The binder covered a largely helical surface of its target, a type II toxin-antitoxin system RelE family toxin from Shewanella. Hydrophobic side chains lay among charged ones there, with a strand and short loops alongside. The binder was an antibody Fv, numbered here sequentially along each of its chains, VH and VL.

Target sequence: MALSVNWSNSARRQLKAIDTKFKSAILADIDLLSNKQTTGLDICKMMKAKDTFRIRVGDYRIVFVYTRTEPKAIYIEAIGSRGDVYK

Starting design: VH: QVQLVQSGAEVKKPGASVKVSCRASGYSILDYYMSWVRQAPGQGLEWMGWILASVSFDDYSQKLQGRVTMTTDTSTNTVYMELRTLQSDDTAVYYCARQKKPYGPLLPDQGFDVWGQGTTVTVSS VL: DVVMTQSPLSLPVTLGQPASISCRSSQSLVYNKGNSALNWFQQGPGQSPRRLIYKASTRASGVPDRFSGSGSGTDFTLKISRVEAEDVGVYYCMQNRHEPFTFGGGTKVEIK

Co-folded model of the target and the binder:
């Protein structure tokens, strides 16, 4: 069963500004994540934030929070190039 | 088999809003992007934006930012486009058109393969 | 925004003769090696657009083989080898490499 996906306002703005080619790649990986098909995704847990992870897509990083308790969801917190993403 | 059926024609006054529906059959709206494209009388085609229901993401052309909203209802397999603060130059035929979404490694983008029949929206004072 | 320039704007043709439509983009439409995000559509009178070609040269399912697309990068061509009566209408190129996606101004094909 697919997880619902929610977006911060800043993540929406950040993704909208990204070139179509990489926007499509980022959305494809988020779609796989929402279907729990994580094999092949470059996911890393962020040590200083509860339930917070990042996906690497080329030079871009997607920061998300995964809620394991009901309602189960993915919250896309931020998207940006290496060094610009987080916090 | 694959078909997009749009809601009927609308006549609106300036300042009003319009909400056009696009019901998909033969496939799930979760599997494709849905774009909206409009055509003013005697004019060419203008892309308005798209929605990807599976990840709840929508994006619009800069020209229309702030006036357009796209939503979905997966239980009826329907996409909606709402255009607010209508003016006379919004008079057009509005089309929904689906676009294949990438799966896995980057797949080549394939343009709009199925189009709705169009919805005429007339804005007149 | 990427500007898509079609020529000619009007193309009267004789039935059974070839037709050729040019489309030029203001920016490269290459999204990976060997692939350009350029599409061709036909809109018959009173009808919604129909896809003919995608990825510059790939014919869509159900499209007759008299239609062919060519080109890469910024210069593209749609050819109809022998025009039939059902080919009348306005032809549009569209790029989907750069947002906003943009269409050419159209080429009206009509039987003379």
């Amino acid at each position: 069963m697919a997880l619902s996906v929610n977006w911060s306002n800043s993540a929406r703005r950040q993704l909208k500004a990204i070139d179509t080619k990489f926007k499509s790649a980022i959305l494809a990986d988020i779609d796989l994540l929402s279907n729990k098909q994580t094999t092949g995704l470059d996911i890393c847990k962020m040590m200083k934030a509860k339930d917070t992870f990042r996906i690497r897509v080329g030079d871009y990083r997607i920061v998300f929070v995964y809620t394991r308790t009901e309602p189960k969801a993915i919250y896309i917190e931020a998207i940006g190039s290496r060094g610009d993403v987080y916090k | 088999q694959v078909q997009l059926v749009q809601s009927g024609a609308e006549v609106k006054k300036p300042g009003a809003s319009v909400k056009v529906s696009c019901r998909a059959s033969g496939y799930s709206i979760l599997d494709y992007y849905m774009s909206w494209v409009r055509q003013a009388p005697g004019q060419g085609l203008e892309w308005m934006g798209w929605i990807l229901a599976s990840v709840s993401f929508d994006d619009y052309s800069q020209k229309l930012q702030g006036r357009v909203t796209m939503t979905t209802d997966t239980s009826t397999n329907t996409v909606y486009m709402e255009l607010r603060t209508l003016q006379s130059d919004d008079t057009a035929v509005y089309y929904c058109a689906r676009q294949k979404k990438p799966y896995g490694p980057l797949l080549p983008d394939q343009g709009f393969d199925v189009w709705g029949q169009g919805t005429t929206v007339t804005v007149s004072s | 925004d990427v500007v898509m320039t079609q020529s000619p704007l009007s193309l009267p043709v004789t039935l059974g003769q070839p037709a050729s439509i040019s489309c030029r983009s203001s920016q490269s439409l290459v999204y990976n090696k060997g692939n350009s995000a350029l599409n061709w559509f036909q809109q018959g009178p009173g009808q919604s657009p129909r896809r003919l070609i995608y990825k510059a040269s790939t014919r869509a399912s159900g499209v007759p083989d008299r239609f062919s697309g060519s080109g890469s990068g910024t210069d593209f061509t749609l050819k109809i080898s022998r025009v039939e009566a059902e080919d009348v209408g306005v032809y549009y190129c569209m790029q989907n490499r750069h947002e906003p996606f943009t269409f050419g101004g159209g080429t009206k094909v009509e039987i003379k």

All structures and outcomes below were predicted computationally, and none was tested in an experiment. Each design was compared with the parent sequence, meaning the best one so far.

## Design 1: VH position 55

VH V55L, in CDR-H2, was predicted to diminish binding sharply. Valine had packed against target V5, W7, I30 and D31. Leucine kept the backbone hydrogen bond to W7 but traded the V5 and W7 packing for L27, which VH F57 no longer reached. The pose shifted, suggesting that the longer side chain fitted this hydrophobic patch poorly. The parent sequence was kept.

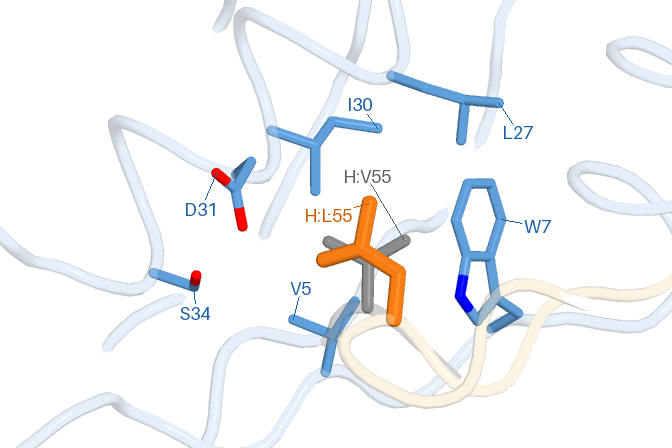
VH V55L near target V5, W7, L27, I30 and D31, with the old side chain gray, the new one orange and target residues blue. In every panel, a dashed line is a polar contact in that particular model; a bond that most other predictions lack is treated as absent in the text.

## Design 2: VH position 57

With VH F57L, predicted affinity fell steeply. The phenyl ring had spanned target W7, R12, L15, K16 and L27, whereas leucine missed L15 and K16, probably because it offers less surface. VH Y33 gained packing on target L27, and VH D59 switched its salt bridge from target K23 to K16. The mutation was dropped.

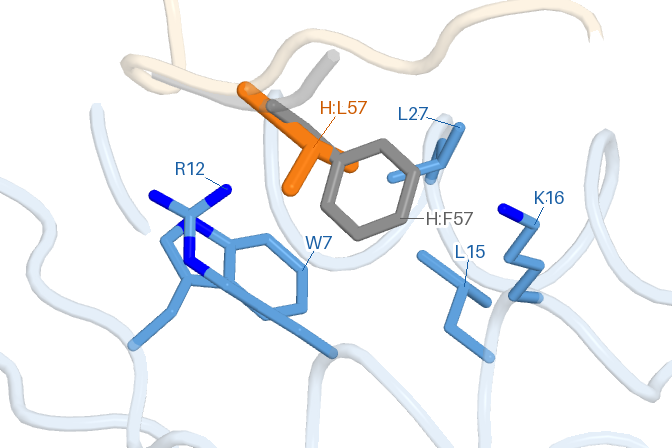
VH F57L with target W7, R12, L15, K16 and L27.

## Design 3: VL position 34

VL G34D left predicted affinity about the same. Neither glycine nor aspartate made lasting contact with the target from this CDR-L1 position, so the new charge had no evident partner. The parent sequence stayed.

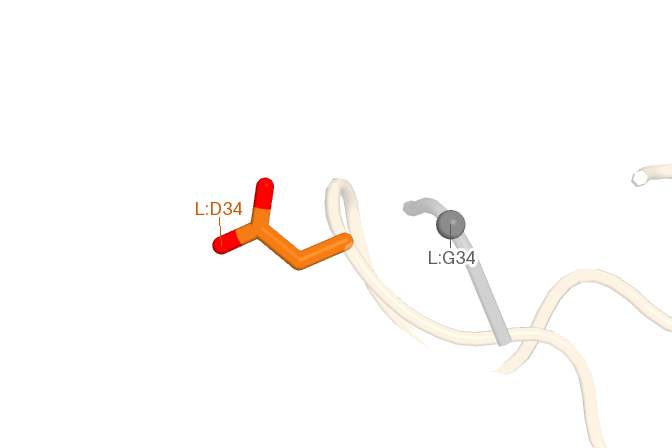
VL G34D, with no target residue near enough to draw.

## Design 4: CDR-H2 and CDR-L3

VH S54T + VH S56L + VL E99L was predicted to diminish binding greatly and was discarded. In the parent sequence, VH S54 hydrogen-bonded to target D31, VH S56 made a backbone hydrogen bond with target R12, and VL E99 formed a salt bridge with target K23. Leucine cannot form that bridge, but no reliable pose emerged, leaving the cause unresolved.

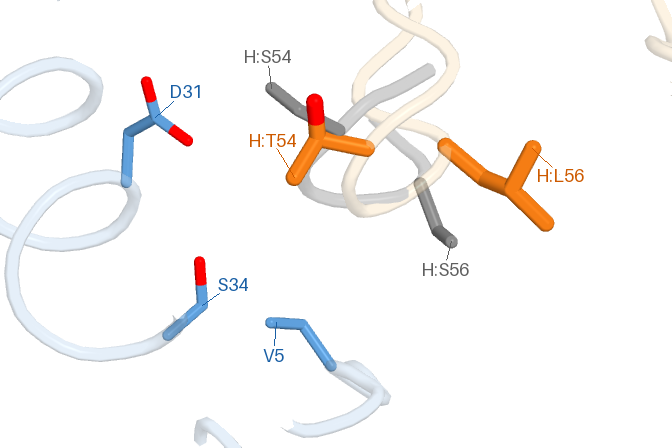
VH S56L and S54T overlaid on the parent pose, near target V5, D31 and S34.

## Design 5: Across the VH loops

Predicted affinity fell far below that of the parent sequence with VH Y33F + D59E + K101N. VH F33 only grazed the target, much as tyrosine had, and VH E59 preserved the contacts with target K16 and K23. Asparagine lost the salt bridge from VH K101 to target D31, while VH F57 slipped off target R12. These losses may have mattered, but no mutation could be blamed alone, and none was kept.

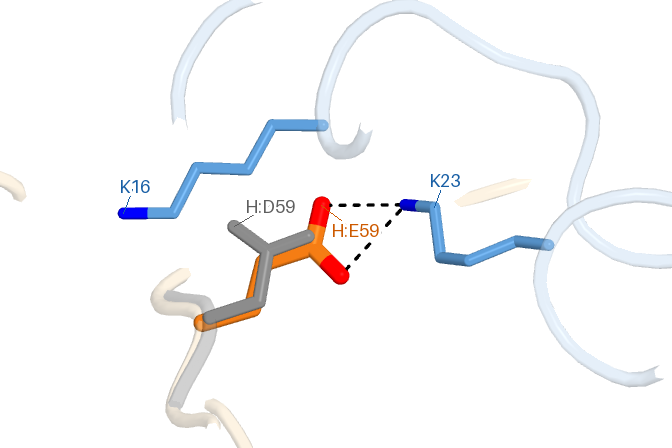
VH D59E beside target K16 and K23.

## Design 6: VH position 58 and CDR-L3

VH D58E + VL E99W + VL F101T brought a large fall in predicted affinity. VH D58 had paired with target R12, VL E99 had bonded to target T20 and K23, and VL F101 had brushed T20. Tryptophan removed the charge facing K23, a possible cause, though the complex was too uncertain to show new contacts. The parent sequence remained.

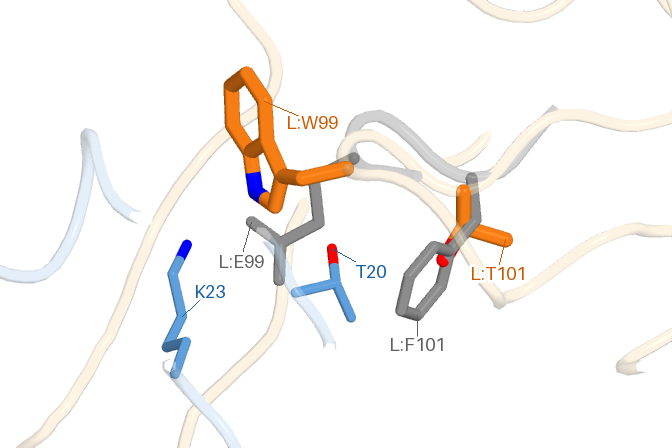
VL E99W and F101T superimposed on the parent pose, with target T20 and K23.

## Design 7: CDR-H1 and the VL loops

VH D31S + VL Y31W + VL F101Y was predicted to boost binding. VL W31 retained tyrosine's backbone hydrogen bond to target K21 and added packing on T20 and K21, plausibly because a broad indole lies well against their nonpolar carbons. VH position 31 made no steady contact before or after, and VL Y101 lost a faint touch on target T20. The tryptophan was a likely contributor but was not tested alone. This design became the parent sequence.

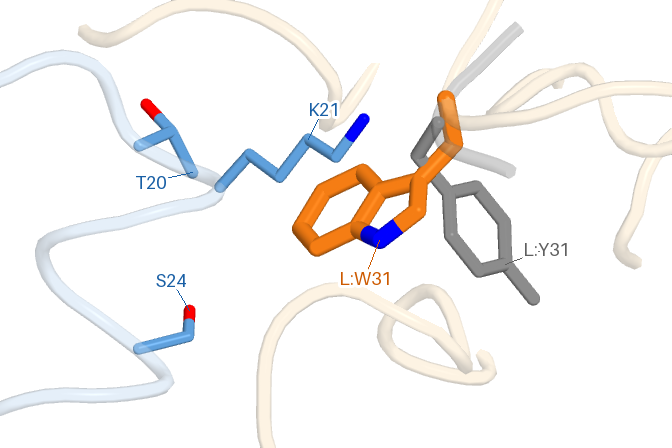
VL Y31W next to target T20, K21 and S24.

## Design 8: VH position 57

VH F57P was predicted to diminish binding severely, and no trustworthy pose was found. Proline lacks the reach of the phenyl ring that had covered target W7, R12, L15, K16 and L27, and its rigid backbone may also have distorted CDR-H2. Phenylalanine was retained.

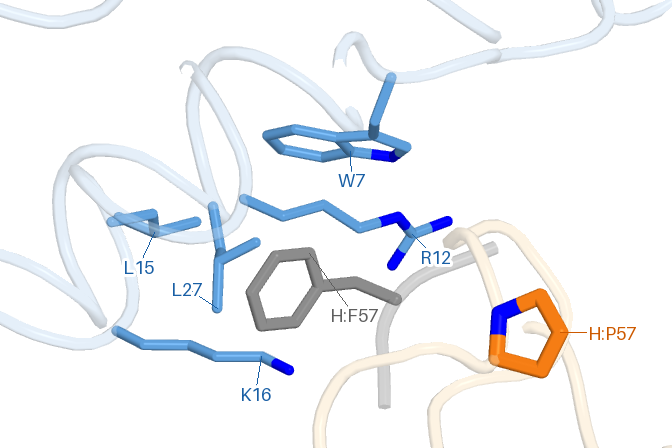
VH F57P placed on the parent pose, among target W7, R12, L15, K16 and L27.

## Design 9: VH position 101

Predicted affinity rose with VH K101I, in CDR-H3. Lysine had packed on target D31 and formed a salt bridge with it, while isoleucine packed on both A28 and D31. VH Y103 gained a hydrogen bond to target D31, VH Y33 packed on target L27, and VH S56 bonded to the backbone of target V5. Nonpolar packing on the helix, with another polar partner for the aspartate, apparently outweighed the lost charge pair. The mutation joined the parent sequence.

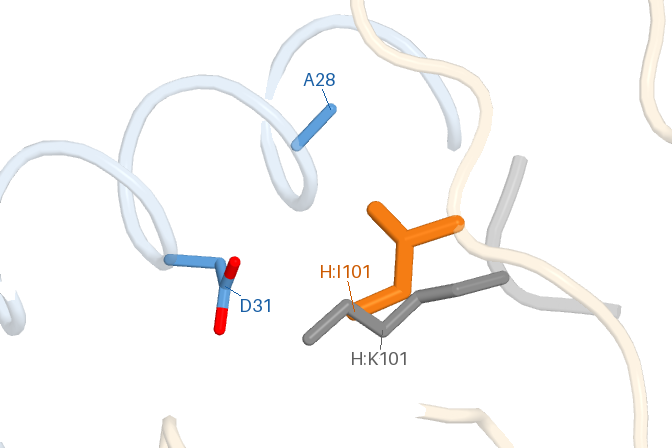
VH K101I against target A28 and D31.

## Design 10: VH position 109

VH D109P made no appreciable difference to predicted affinity. Aspartate had hydrogen-bonded to target S24, and proline made no persistent contact, so that bond probably contributed little. The mutation was not carried forward.

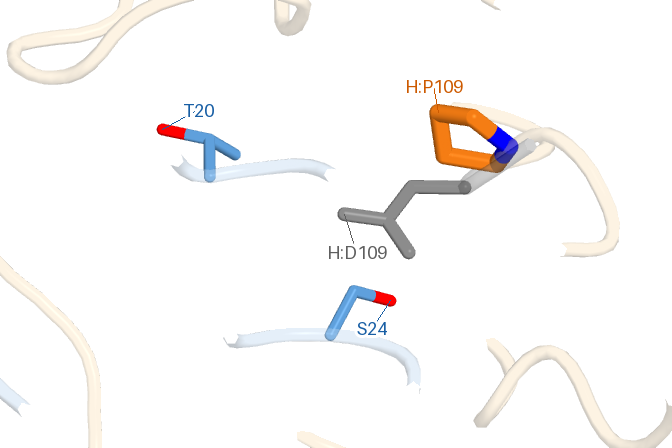
VH D109P near target T20 and S24.

## Design 11: CDR-H2, CDR-H3 and CDR-L3

For VH V55A + VH Y103W + VL E99Y, predicted affinity fell a long way. The mutations shrank the valine on target W7, I30 and D31, replaced the tyrosine hydrogen-bonded to target D31, and removed the charge facing target K23. Any of these could have hurt, and without a dependable pose the contacts could not say which. All were discarded.

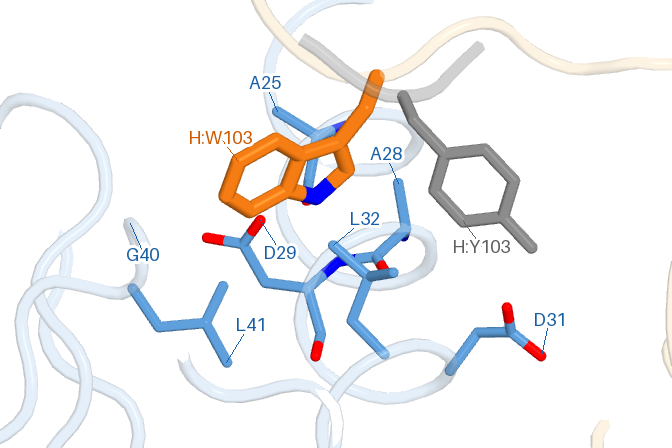
VH Y103W overlaid on the parent pose, near target A28, D31 and L32.

## Design 12: CDR-H1, CDR-H3 and CDR-L1

VH L30Y + VH Q99R + VL N32D raised predicted affinity. Leucine had only skimmed target D31, whereas VH Y30 packed on target A2 and hydrogen-bonded to S34. Nearby, VH S31 gained hydrogen bonds to target D31 and N35, and VH S54 a backbone bond to target S34. VH position 99 still lacked steady contact, and VL position 32 still just grazed target K21.

Meanwhile VH F57 left target L27, and the salt bridges from VH D58 to target R12 and VH D59 to target K23 disappeared. The new bonds at the helix end seemed to compensate, although no mutation was isolated. All three entered the parent sequence.

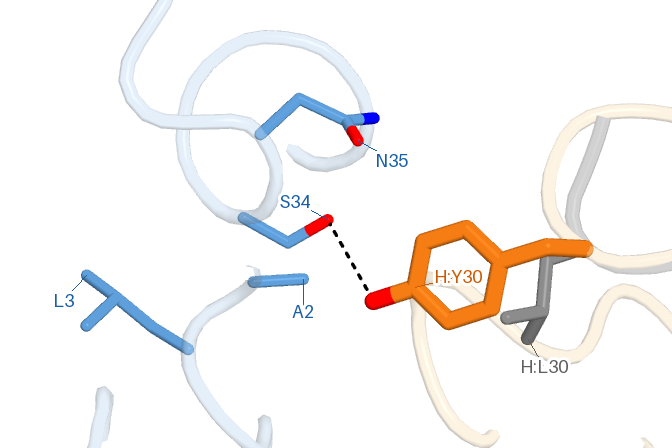
VH L30Y with target A2, L3, S34 and N35.

## Design 13: CDR-H2 and VL position 96

VH S54Y + VH V55I + VL N96F was predicted to diminish binding substantially. VH Y54 gave up serine's bonds to target D31 and S34 and engaged A2 and N35 instead. VH Y30 lost target A2 and S34, and VH S31 lost N35, suggesting that the new ring displaced them. VH I55 added target V5 to valine's contacts, and VL F96, like asparagine, scarcely met target T20. The contacts lost in design 12 returned, yet this was not enough, and the parent sequence stood.

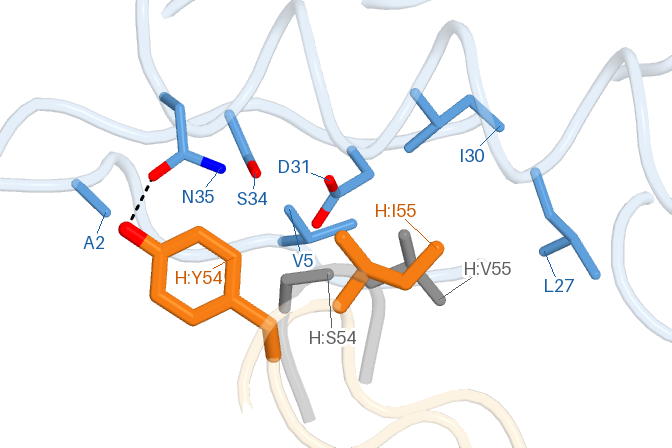
VH V55I and S54Y near target A2, V5, L27, I30, D31, S34 and N35.

## Design 14: VH position 30

Predicted affinity was essentially unchanged by VH Y30W. Tryptophan packed on target A2 as tyrosine had, and hydrogen-bonded to N35 in place of S34. Either aromatic with a polar group seemed to suit this edge, and tyrosine stayed.

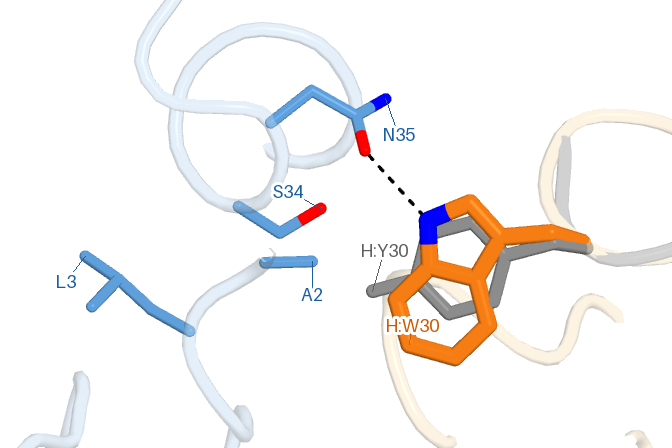
VH Y30W beside target A2, L3, S34 and N35.

## Design 15: CDR-H2 and CDR-L1

With VH S56D + VH F57W + VL D32W, predicted affinity fell heavily. The binder took a different pose, with VH D56 meeting target K45 instead of V5 and R12. VH W57 left the patch around target W7 for L3, L33, F53 and Y66, and VL W32 lost the slight contact with target K21. The added bulk or charge may have been incompatible with the original site. The mutations were dropped.

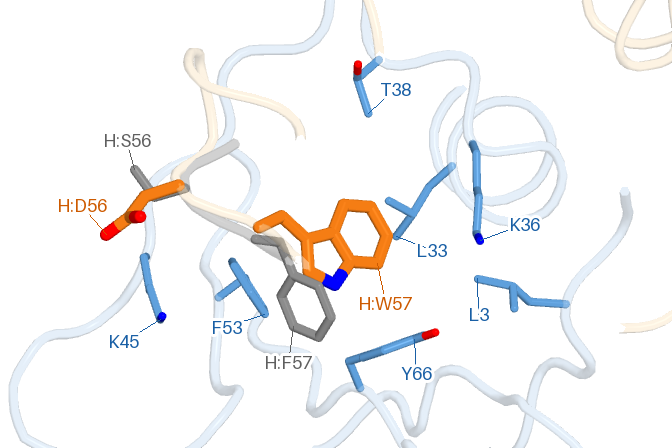
VH F57W and S56D, with the parent laid onto the new pose, near target L3, L33, K45, F53 and Y66.

## What the target wants

Design 12 was the best overall, with a confidently modelled interface and predicted affinity far above the start. It carried VH L30Y + D31S + Q99R + K101I and VL Y31W + N32D + F101Y.

Final design: VH: QVQLVQSGAEVKKPGASVKVSCRASGYSIYSYYMSWVRQAPGQGLEWMGWILASVSFDDYSQKLQGRVTMTTDTSTNTVYMELRTLQSDDTAVYYCARRKIPYGPLLPDQGFDVWGQGTTVTVSS VL: DVVMTQSPLSLPVTLGQPASISCRSSQSLVWDKGNSALNWFQQGPGQSPRRLIYKASTRASGVPDRFSGSGSGTDFTLKISRVEAEDVGVYYCMQNRHEPYTFGGGTKVEIK

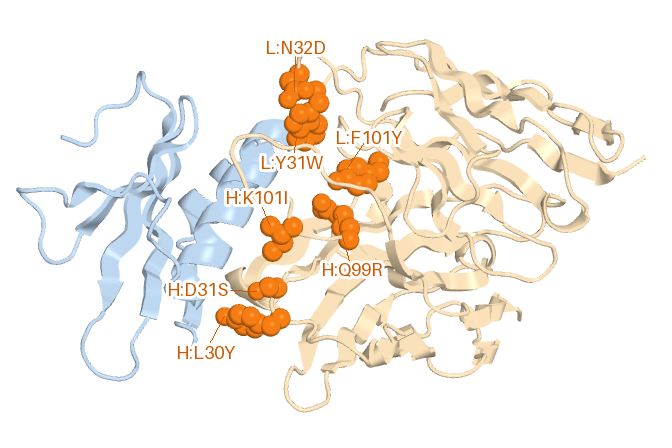
The final complex, with the target pale blue, the binder pale orange and the mutated side chains as orange spheres.

The predictions favored valine at VH 55 and phenylalanine at VH 57 over the patch formed by target W7, L15, L27 and I30. Even leucine did poorly at either position. Around target A28 and D31, they favored isoleucine over lysine at VH 101, with VH S31, S54 and Y103 supplying hydrogen bonds to the aspartate.

At the edges, the favored designs had tyrosine or tryptophan at VH 30 against target A2, and tryptophan at VL 31 against target T20 and K21, though both arrived alongside other mutations. The mutations at VL 34 and VH 109 offered no predicted gain.

Replacing VH S54, VH S56 or VL E99, the last paired with target K23, always accompanied large predicted losses. That evidence came only from combinations, but it favored keeping those serines and that negative charge, and avoiding extra bulk in CDR-H2.